Scientist: The target is flagellin from Azospirillaceae.

Target sequence: MNHTAFQRASSAYGSAKQTLPPHKLVEALQDRALQLCTSAERHATAGQFDRFHADIVHAIRIYTGLQVVMTNQVGGPSGKALSQLYGAFILALGRAAGGRDVPGRVRRIQERLALHRRLWAKPPKN

Starting minibinder: MELSLIEKILKEIFGDDAAKRIIKIFEKNGIKSLKEEEAKWALEVARLYAEKNGPSEDEKIKAFVLYVALTTGTSFDDEKFVFKFN

Backbone model:
């Protein structure tokens, strides 16, 4: 297991999460990123863009750590595909402030993150 | 990769009806092909989602179409799937 990838992901969530099984840690990190998107939407609506930016940067750090986890722990074609997905999430989050209706953009990004999170939680077929 | 080959592979992954629905969504949005690397990774994600127990066929289709839209920068506008990044 790549301890550096877990340390980066765990730092974004908190040290207690370092003891979770890897699958549950990925779930918890995605849940935190969704909470950060809810917070970012609220801050953008309120015109609090310093706090919005902090939330977005934090969410980006989470998915960056998940990219490394997918590459190092899952590996192979599946790890690469998931890493590409999380890269796409990072790009979408980084573009969230560009243009009109920033709160709406964040909400739409969050919906996509949540769909993947729900699929992540479901056990594989036998 | 041409849509005909993508459809053939998606039939193996999701079955005939789902594959046809996905290709129709791509065609409606002007997608005629995917770059080889994008298609390869998208089809791997499709396999990962197809093996999940519990999600409906519609949820799996939506997640796969979302993956393609996000990774290619394509904006999809469909009654049930609105993917705009403005």
């Amino acid at each position: 297991m790549n301890h550096t990838a877990f340390q980066r992901a765990s730092s974004a969530y908190g040290s207690a999460k370092q003891t979770l099984p890897p699958h549950k840690l990925v779930e918890a990190l995605q849940d935190r990123a969704l909470q950060l998107c809810t917070s970012a939407e609220r801050h953008a609506t309120a015109g609090q863009f310093d706090r919005f930016h902090a939330d977005i940067v934090h969410a980006i750090r989470i998915y960056t750590g998940l990219q490394v986890v997918m590459t190092n722990q899952v590996g192979g074609p599946s790890g690469k595909a998931l890493s590409q997905l999380y890269g796409a999430f990072i790009l979408a989050l980084g573009r969230a402030a560009g243009g009109r209706d920033v709160p709406g953009r964040v909400r739409r990004i969050q919906e996509r993150l949540a769909l993947h999170r729900r699929l992540w939680a479901k056990p594989p077929k036998n | 990769m041409e849509l005909s080959l993508i459809e053939k592979i998606l039939k193996e992954i999701f079955g005939d009806d789902a594959a046809k629905r996905i290709i129709k969504i791509f065609e409606k949005n002007g997608i005629k092909s995917l770059k080889e690397e994008e298609a390869k990774w998208a089809l791997e994600v499709a396999r990962l989602y197809a093996e999940k127990n519990g999600p409906s066929e519609d949820e799996k289709i939506k997640a796969f179409v979302l993956y393609v839209a996000l990774t290619t920068g394509t904006s999809f506008d469909d009654e049930k799937f609105v993917f705009k990044f403005n």

All structures and outcomes here come from computation, and none is measured in the lab.

What happens when we change the binder's leucine 66 to isoleucine?

Colleague: Leu66 sits in helix 4, against the target's Arg112. Predicted affinity rises sharply, and this variant becomes the incumbent. Ile66 rests on the same arginine, so the contacts alone don't explain the gain. Isoleucine branches closer to the backbone, which may fit better against the nonpolar stretch of the arginine side chain.

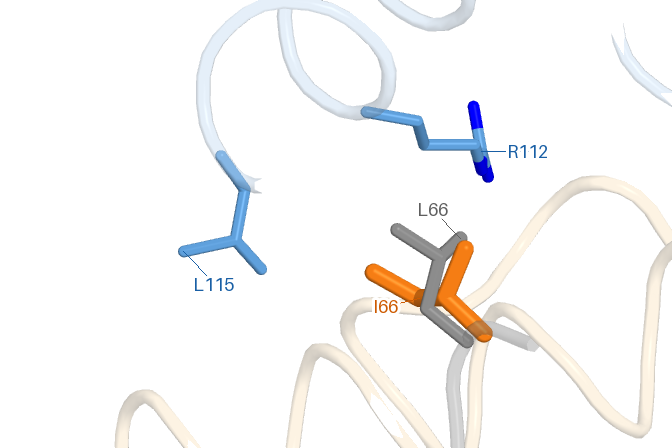
Leucine 66 to isoleucine, with the old side chain in gray, the new one in orange, and target Arg112 and Leu115 in blue. These views use one predicted model apiece and draw its polar contacts as dashes; the text counts only contacts that most of the models share.

Scientist: With Ile66 carried forward, what about lysine 52 to isoleucine?

Colleague: Lys52, in the loop between helices 3 and 4, lies against target Lys122 and hydrogen bonds to its backbone. Computed binding goes down steeply, and the binder has no reliable placement on the target. An isoleucine side chain cannot donate a hydrogen bond, so the edit probably removes an anchor for the loop.

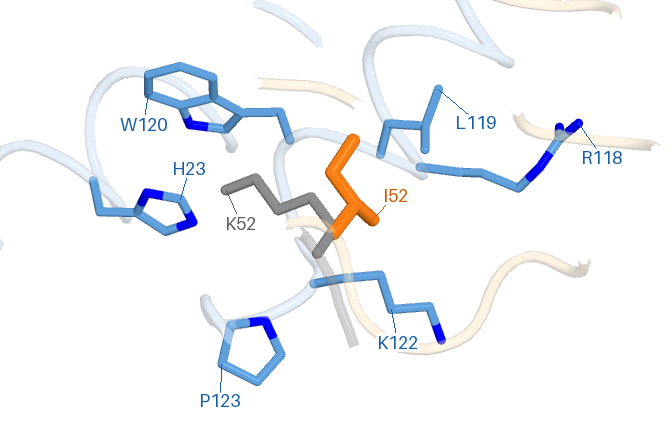
Lysine 52 to isoleucine, overlaid on the incumbent's pose near target Trp120, Lys122 and Pro123.

Scientist: How does threonine 71 to glutamine fare?

Colleague: Thr71 in helix 4 only grazes target Gln84 and Ala88. Predicted affinity falls a long way. Gln71 just brushes Gln84, and elsewhere binder Glu44 loses its hydrogen bond to target Ser78. The longer side chain may disturb how the binder sits while adding little of its own.

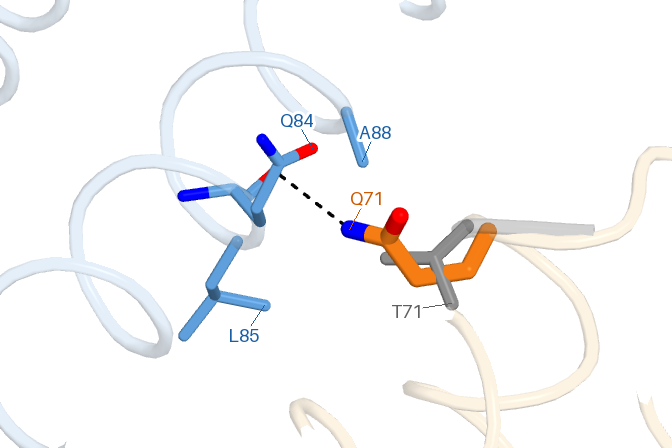
Threonine 71 to glutamine, beside target Gln84, Leu85 and Ala88.

Scientist: Over in helix 3, what does tryptophan 41 to lysine do?

Colleague: Trp41 lies across Lys80, Ala81 and Gln84 on a target helix. With lysine, computed binding goes far down. Lys41 touches Ala81 and hydrogen bonds to Gln84, but the binder shifts. Its Glu51 loses a backbone hydrogen bond with target Lys125, and its Lys52 lets go of target Lys122. Putting a flexible, positive chain near target Lys80 plausibly unsettles the wider interface.

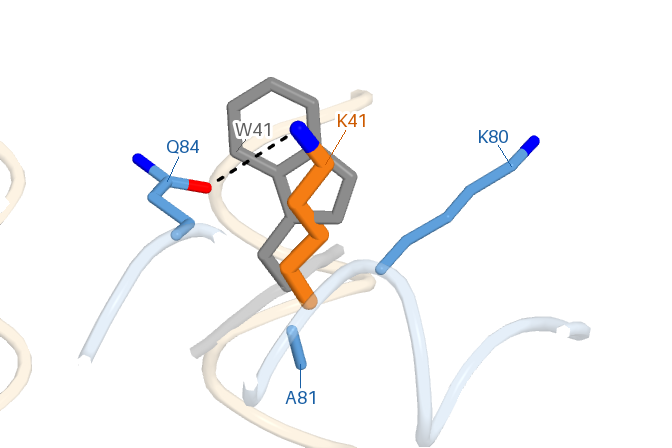
Tryptophan 41 to lysine, with target Lys80, Ala81 and Gln84.

Scientist: And tryptophan 41 to isoleucine?

Colleague: This replaces the same ring over target Lys80, Ala81 and Gln84, and predicted affinity falls heavily. Ile41 still touches those residues, and binder Glu37 gains a salt bridge with Lys80, but binder Tyr67 loses its hydrogen bond to the Ala81 backbone. Being hydrophobic is apparently not enough here, and shape may matter too.

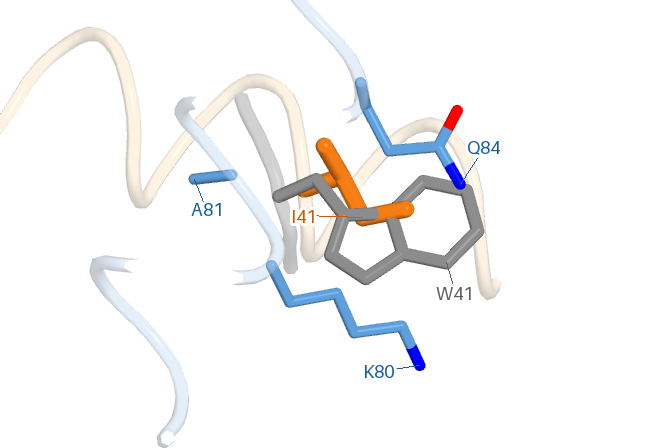
Tryptophan 41 to isoleucine, facing target Lys80, Ala81 and Gln84.

Scientist: What about tryptophan 41 to glutamine?

Colleague: Compared with the incumbent, whose ring covers target Lys80, Ala81 and Gln84, computed binding goes down by a wide margin. Gln41 keeps Lys80 and Ala81 but no longer leans on Gln84. The salt bridge from binder Glu37 appears again, while binder Asn53 loses its backbone hydrogen bond with target Pro123. A polar amide is probably a poor cover for the alanine's methyl group.

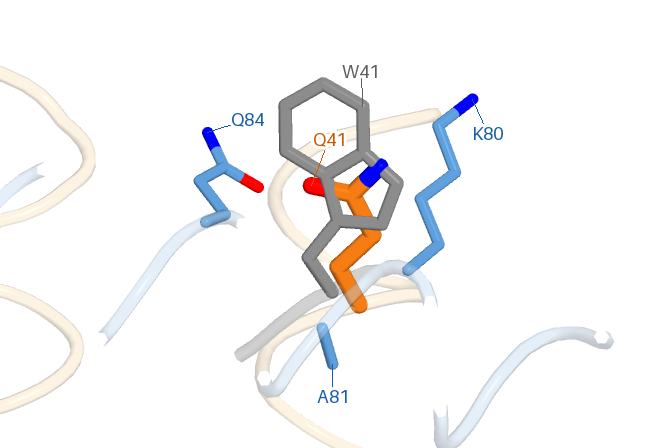
Tryptophan 41 to glutamine, alongside target Lys80, Ala81 and Gln84.

Scientist: Back in helix 4, what comes of leucine 70 to isoleucine?

Colleague: Leu70 rests against target Phe89. There is a large fall in predicted affinity, and no dependable bound arrangement emerges. These side chains are the same size, so the likely issue is geometry: leucine's forked tip may meet the aromatic ring in a way isoleucine cannot. The swap that helps at position 66 does not transfer one turn along the helix.

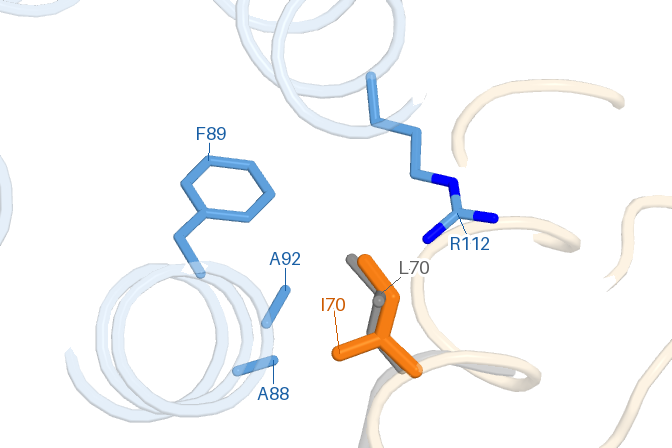
Leucine 70 to isoleucine, near target Ala88, Phe89, Ala92 and Arg112.

Scientist: What happens with valine 45 to tyrosine?

Colleague: Val45 in helix 3 touches target Ala81. Computed binding goes up, making this variant the incumbent. Tyr45 reaches target Leu82, Leu85 and His116, and hydrogen bonds to the histidine. Binder Trp41 also gains contact with target Pro77, and binder Tyr67 with target Ala81. The ring seems to fill a hydrophobic space beyond valine's reach while bringing its hydroxyl to a polar partner.

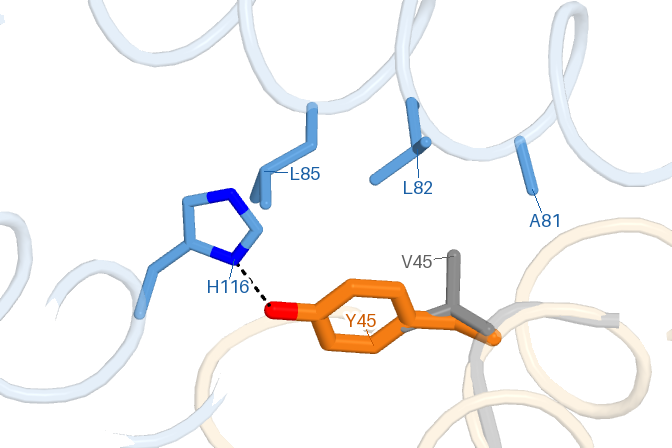
Valine 45 to tyrosine, among target Ala81, Leu82, Leu85 and His116.

Scientist: The incumbent now has Tyr45 and Ile66. What if we change tyrosine 45 to phenylalanine?

Colleague: Tyr45 nestles against target Leu82, Leu85 and His116, with its hydrogen bond to the last. Predicted affinity falls sharply, and the binder's position becomes uncertain. Only the hydroxyl is removed, which suggests that the bond to His116 is central to what tyrosine contributes.

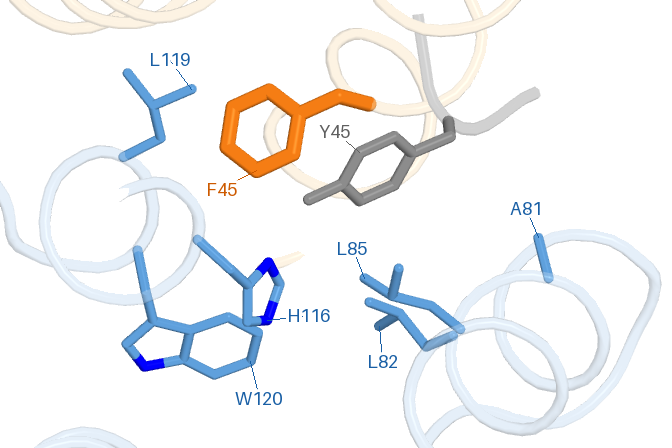
Tyrosine 45 to phenylalanine, with target Leu82, Leu85 and His116.

Scientist: How about lysine 52 to phenylalanine?

Colleague: In this incumbent, Lys52 hydrogen bonds to the backbone of target Trp120 and Lys122, and lies along Lys122 and Pro123. Computed binding goes down greatly. Phe52 settles against target Leu119 and Lys122 without those bonds. Binder Trp41 also comes off target Ala81, and binder Pro55 off Leu119. Binder Lys60 is no longer near the like charge of target Lys125, but neither that relief nor the ring seems to make up for the lost anchoring.

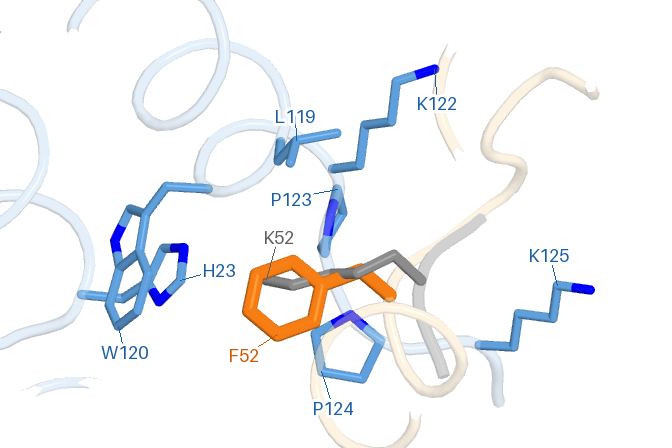
Lysine 52 to phenylalanine, beside target Leu119, Trp120, Lys122 and Pro123.

Scientist: What does alanine 63 to tyrosine give?

Colleague: Ala63 in helix 4 makes only glancing contact with target Leu115 and Leu119. Predicted affinity falls far below the incumbent's, with no trustworthy model of the complex. There may simply be too little room between the helices for so large a ring.

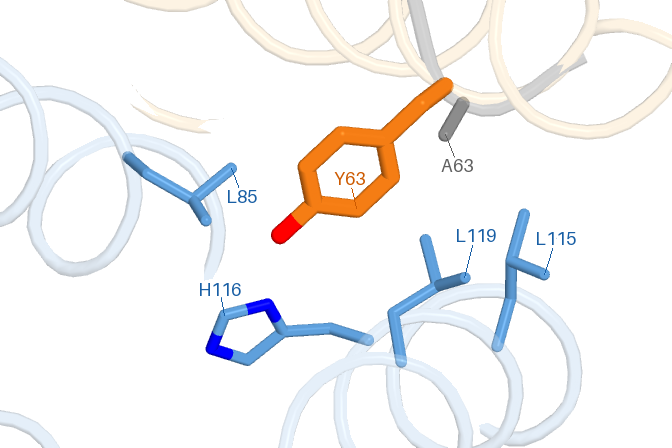
Alanine 63 to tyrosine, near target Leu85, Leu115, His116 and Leu119.

Scientist: And tyrosine 67 to leucine?

Colleague: Tyr67, also in helix 4, presses on target Ala81 and Leu85 and hydrogen bonds to the Ala81 backbone. The edit sends computed binding steeply down, and the binder cannot be placed with confidence. Leucine is hydrophobic but shorter and has no hydroxyl, so lost packing and the lost bond could both contribute.

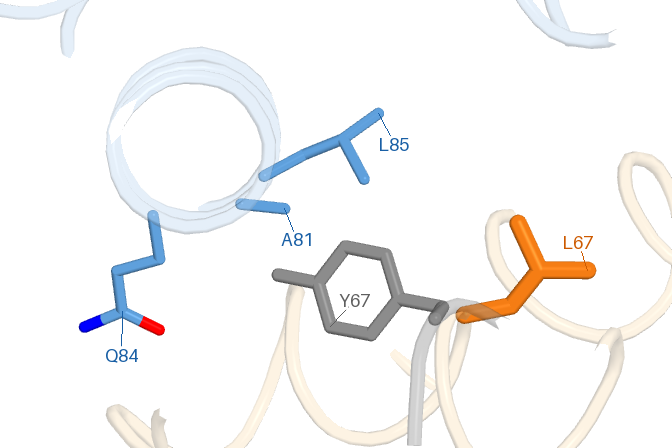
Tyrosine 67 to leucine, facing target Ala81, Gln84 and Leu85.

Scientist: In the binder's loop, what about glycine 54 to lysine?

Colleague: Gly54 only skims target Lys122. Predicted affinity falls, though less than with the previous edit. Lys54 finds no lasting partner, binder Ala50 and Glu51 lose their backbone hydrogen bonds with target Lys125, and binder Trp41 leaves target Pro77. Glycine may permit a loop shape that lines up the neighbouring backbone with the target.

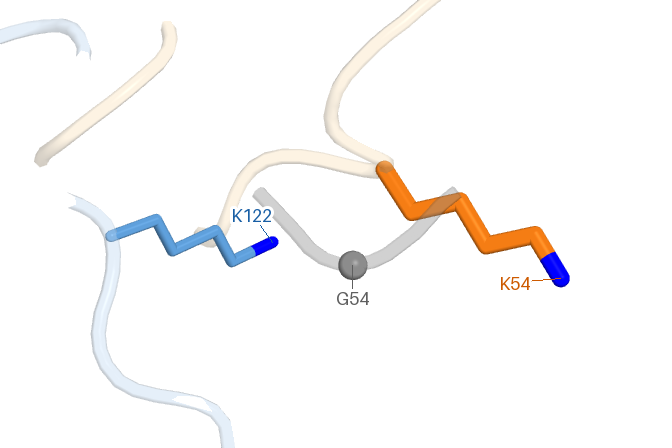
Glycine 54 to lysine near target Lys122, with the incumbent overlaid on the variant's pose.

Scientist: What is the result of lysine 52 to leucine?

Colleague: Lys52 holds the backbone of target Trp120 and Lys122 and also touches Pro123. Computed binding goes down a great deal, leaving no well-defined complex. Isoleucine, phenylalanine and leucine all fare poorly here, which points to lysine's amino group as the feature that matters, since it can donate hydrogen bonds to backbone carbonyls.

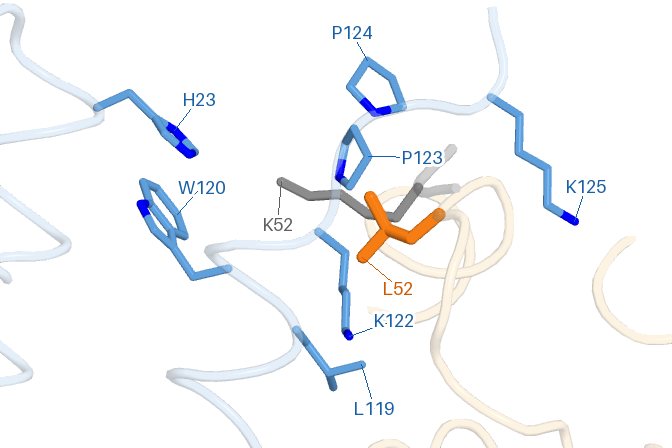
Lysine 52 to leucine, with target Trp120, Lys122 and Pro123.

Scientist: What about tyrosine 45 to lysine?

Colleague: The tyrosine spans target Leu82 and Leu85 and bonds to His116. Predicted affinity falls by a large amount, and where the binder sits is unclear. Lysine can donate a hydrogen bond, but it would put a charge beside the leucines and offer no ring. Together with the phenylalanine variant, this suggests the site favors ring and hydroxyl in combination.

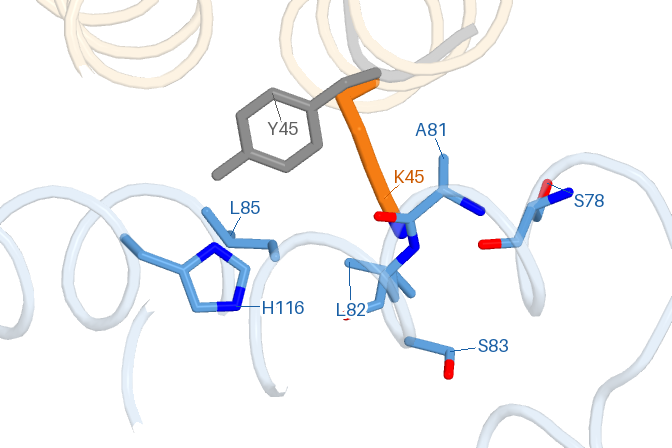
Tyrosine 45 to lysine, overlaid on the incumbent's pose near target Leu82, Leu85 and His116.

Scientist: How does tryptophan 41 to leucine compare?

Colleague: Trp41 now covers target Pro77, Lys80, Ala81 and Gln84. Computed binding stays about level, so the incumbent keeps tryptophan. Leu41 retains all those contacts except Pro77. Leucine may suit the helix and this patch better than isoleucine, but this variant contains Tyr45 and the earlier ones at position 41 do not, so the comparison is imperfect.

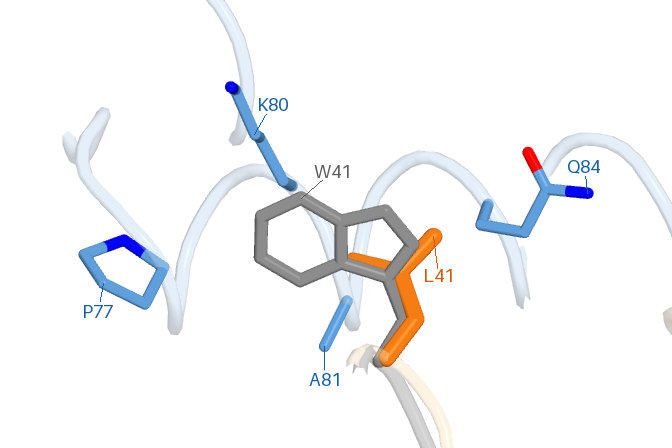
Tryptophan 41 to leucine, beside target Pro77, Lys80, Ala81 and Gln84.

Scientist: What happens with tyrosine 49 to isoleucine?

Colleague: Tyr49 in helix 3 hydrogen bonds to target His116 in the starting design, but in the incumbent it only leans on target Leu119. Predicted affinity rises, and the variant takes over as incumbent. Ile49 keeps the Leu119 contact, binder Glu59 now meets Leu119 too, and binder Lys60 is no longer close to the positive target Lys125. With Tyr45 serving the histidine, a smaller hydrophobic residue may let this region settle more snugly.

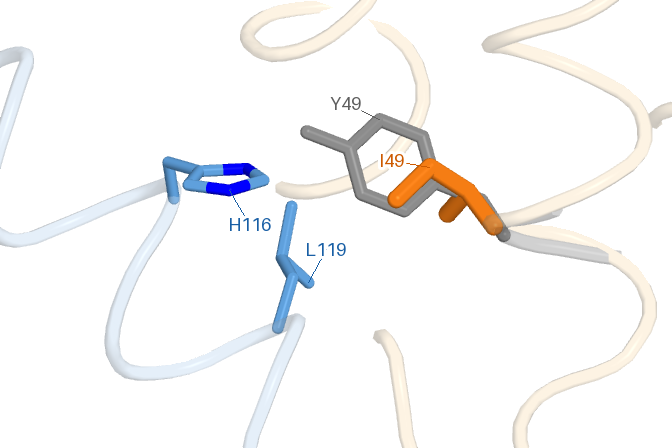
Tyrosine 49 to isoleucine, with target His116 and Leu119.

Scientist: With Ile49 carried forward, what does leucine 70 to lysine do?

Colleague: Leu70 still sits against target Phe89. Computed binding goes down sharply, and no convincing bound position is found. Lysine probably packs poorly against that ring, and its charge may be repelled by nearby target Arg112.

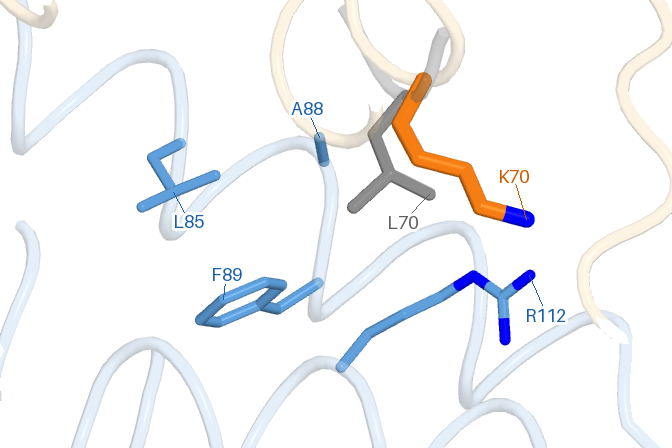
Leucine 70 to lysine, overlaid on the incumbent's pose near target Leu85, Ala88, Phe89 and Arg112.

Scientist: Which variant ranks highest overall?

Colleague: The one combining leucine 66 to isoleucine, valine 45 to tyrosine and tyrosine 49 to isoleucine. Its predicted affinity is far above the starting design's, and its interface is modelled with confidence.

Final sequence: MELSLIEKILKEIFGDDAAKRIIKIFEKNGIKSLKEEEAKWALEYARLIAEKNGPSEDEKIKAFVIYVALTTGTSFDDEKFVFKFN

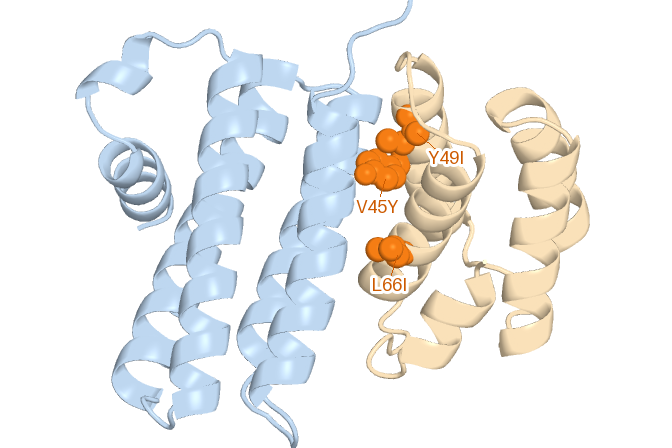
The whole final complex, with the target in pale blue, the binder in pale orange, and the side chains that differ from the start as orange spheres.

Scientist: So what does this target want from a binder?

Colleague: The predictions favor well-fitted hydrophobic side chains against the target's helices, backed by specific hydrogen bonds. On binder helix 3, that means tyrosine at 45, covering target Leu82 and Leu85 while bonding to His116, and a compact isoleucine at 49 against target Leu119. Position 41 suits tryptophan over target Ala81, with leucine comparable when Tyr45 is present. Binder Glu44 and Leu48 add contacts around target Ser78, though no edit tests them.

On helix 4, they favor isoleucine at 66 against target Arg112, tyrosine at 67 for target Leu85 and the Ala81 backbone, and leucine at 70 against target Phe89. The target's terminal loop calls for polar recognition: binder Lys52 bonds to its backbone, while the backbones of binder Ala50, Glu51 and Asn53 engage target Lys125 and Pro123, perhaps helped by glycine at 54.

The predictions disfavor hydrophobic replacements at 52, phenylalanine or lysine at 45, leucine at 67, and lysine, glutamine or isoleucine at 41. They also count against isoleucine or lysine at 70. Light contact need not mean spare room, since the larger side chains tried at 54, 63 and 71 all lower predicted affinity.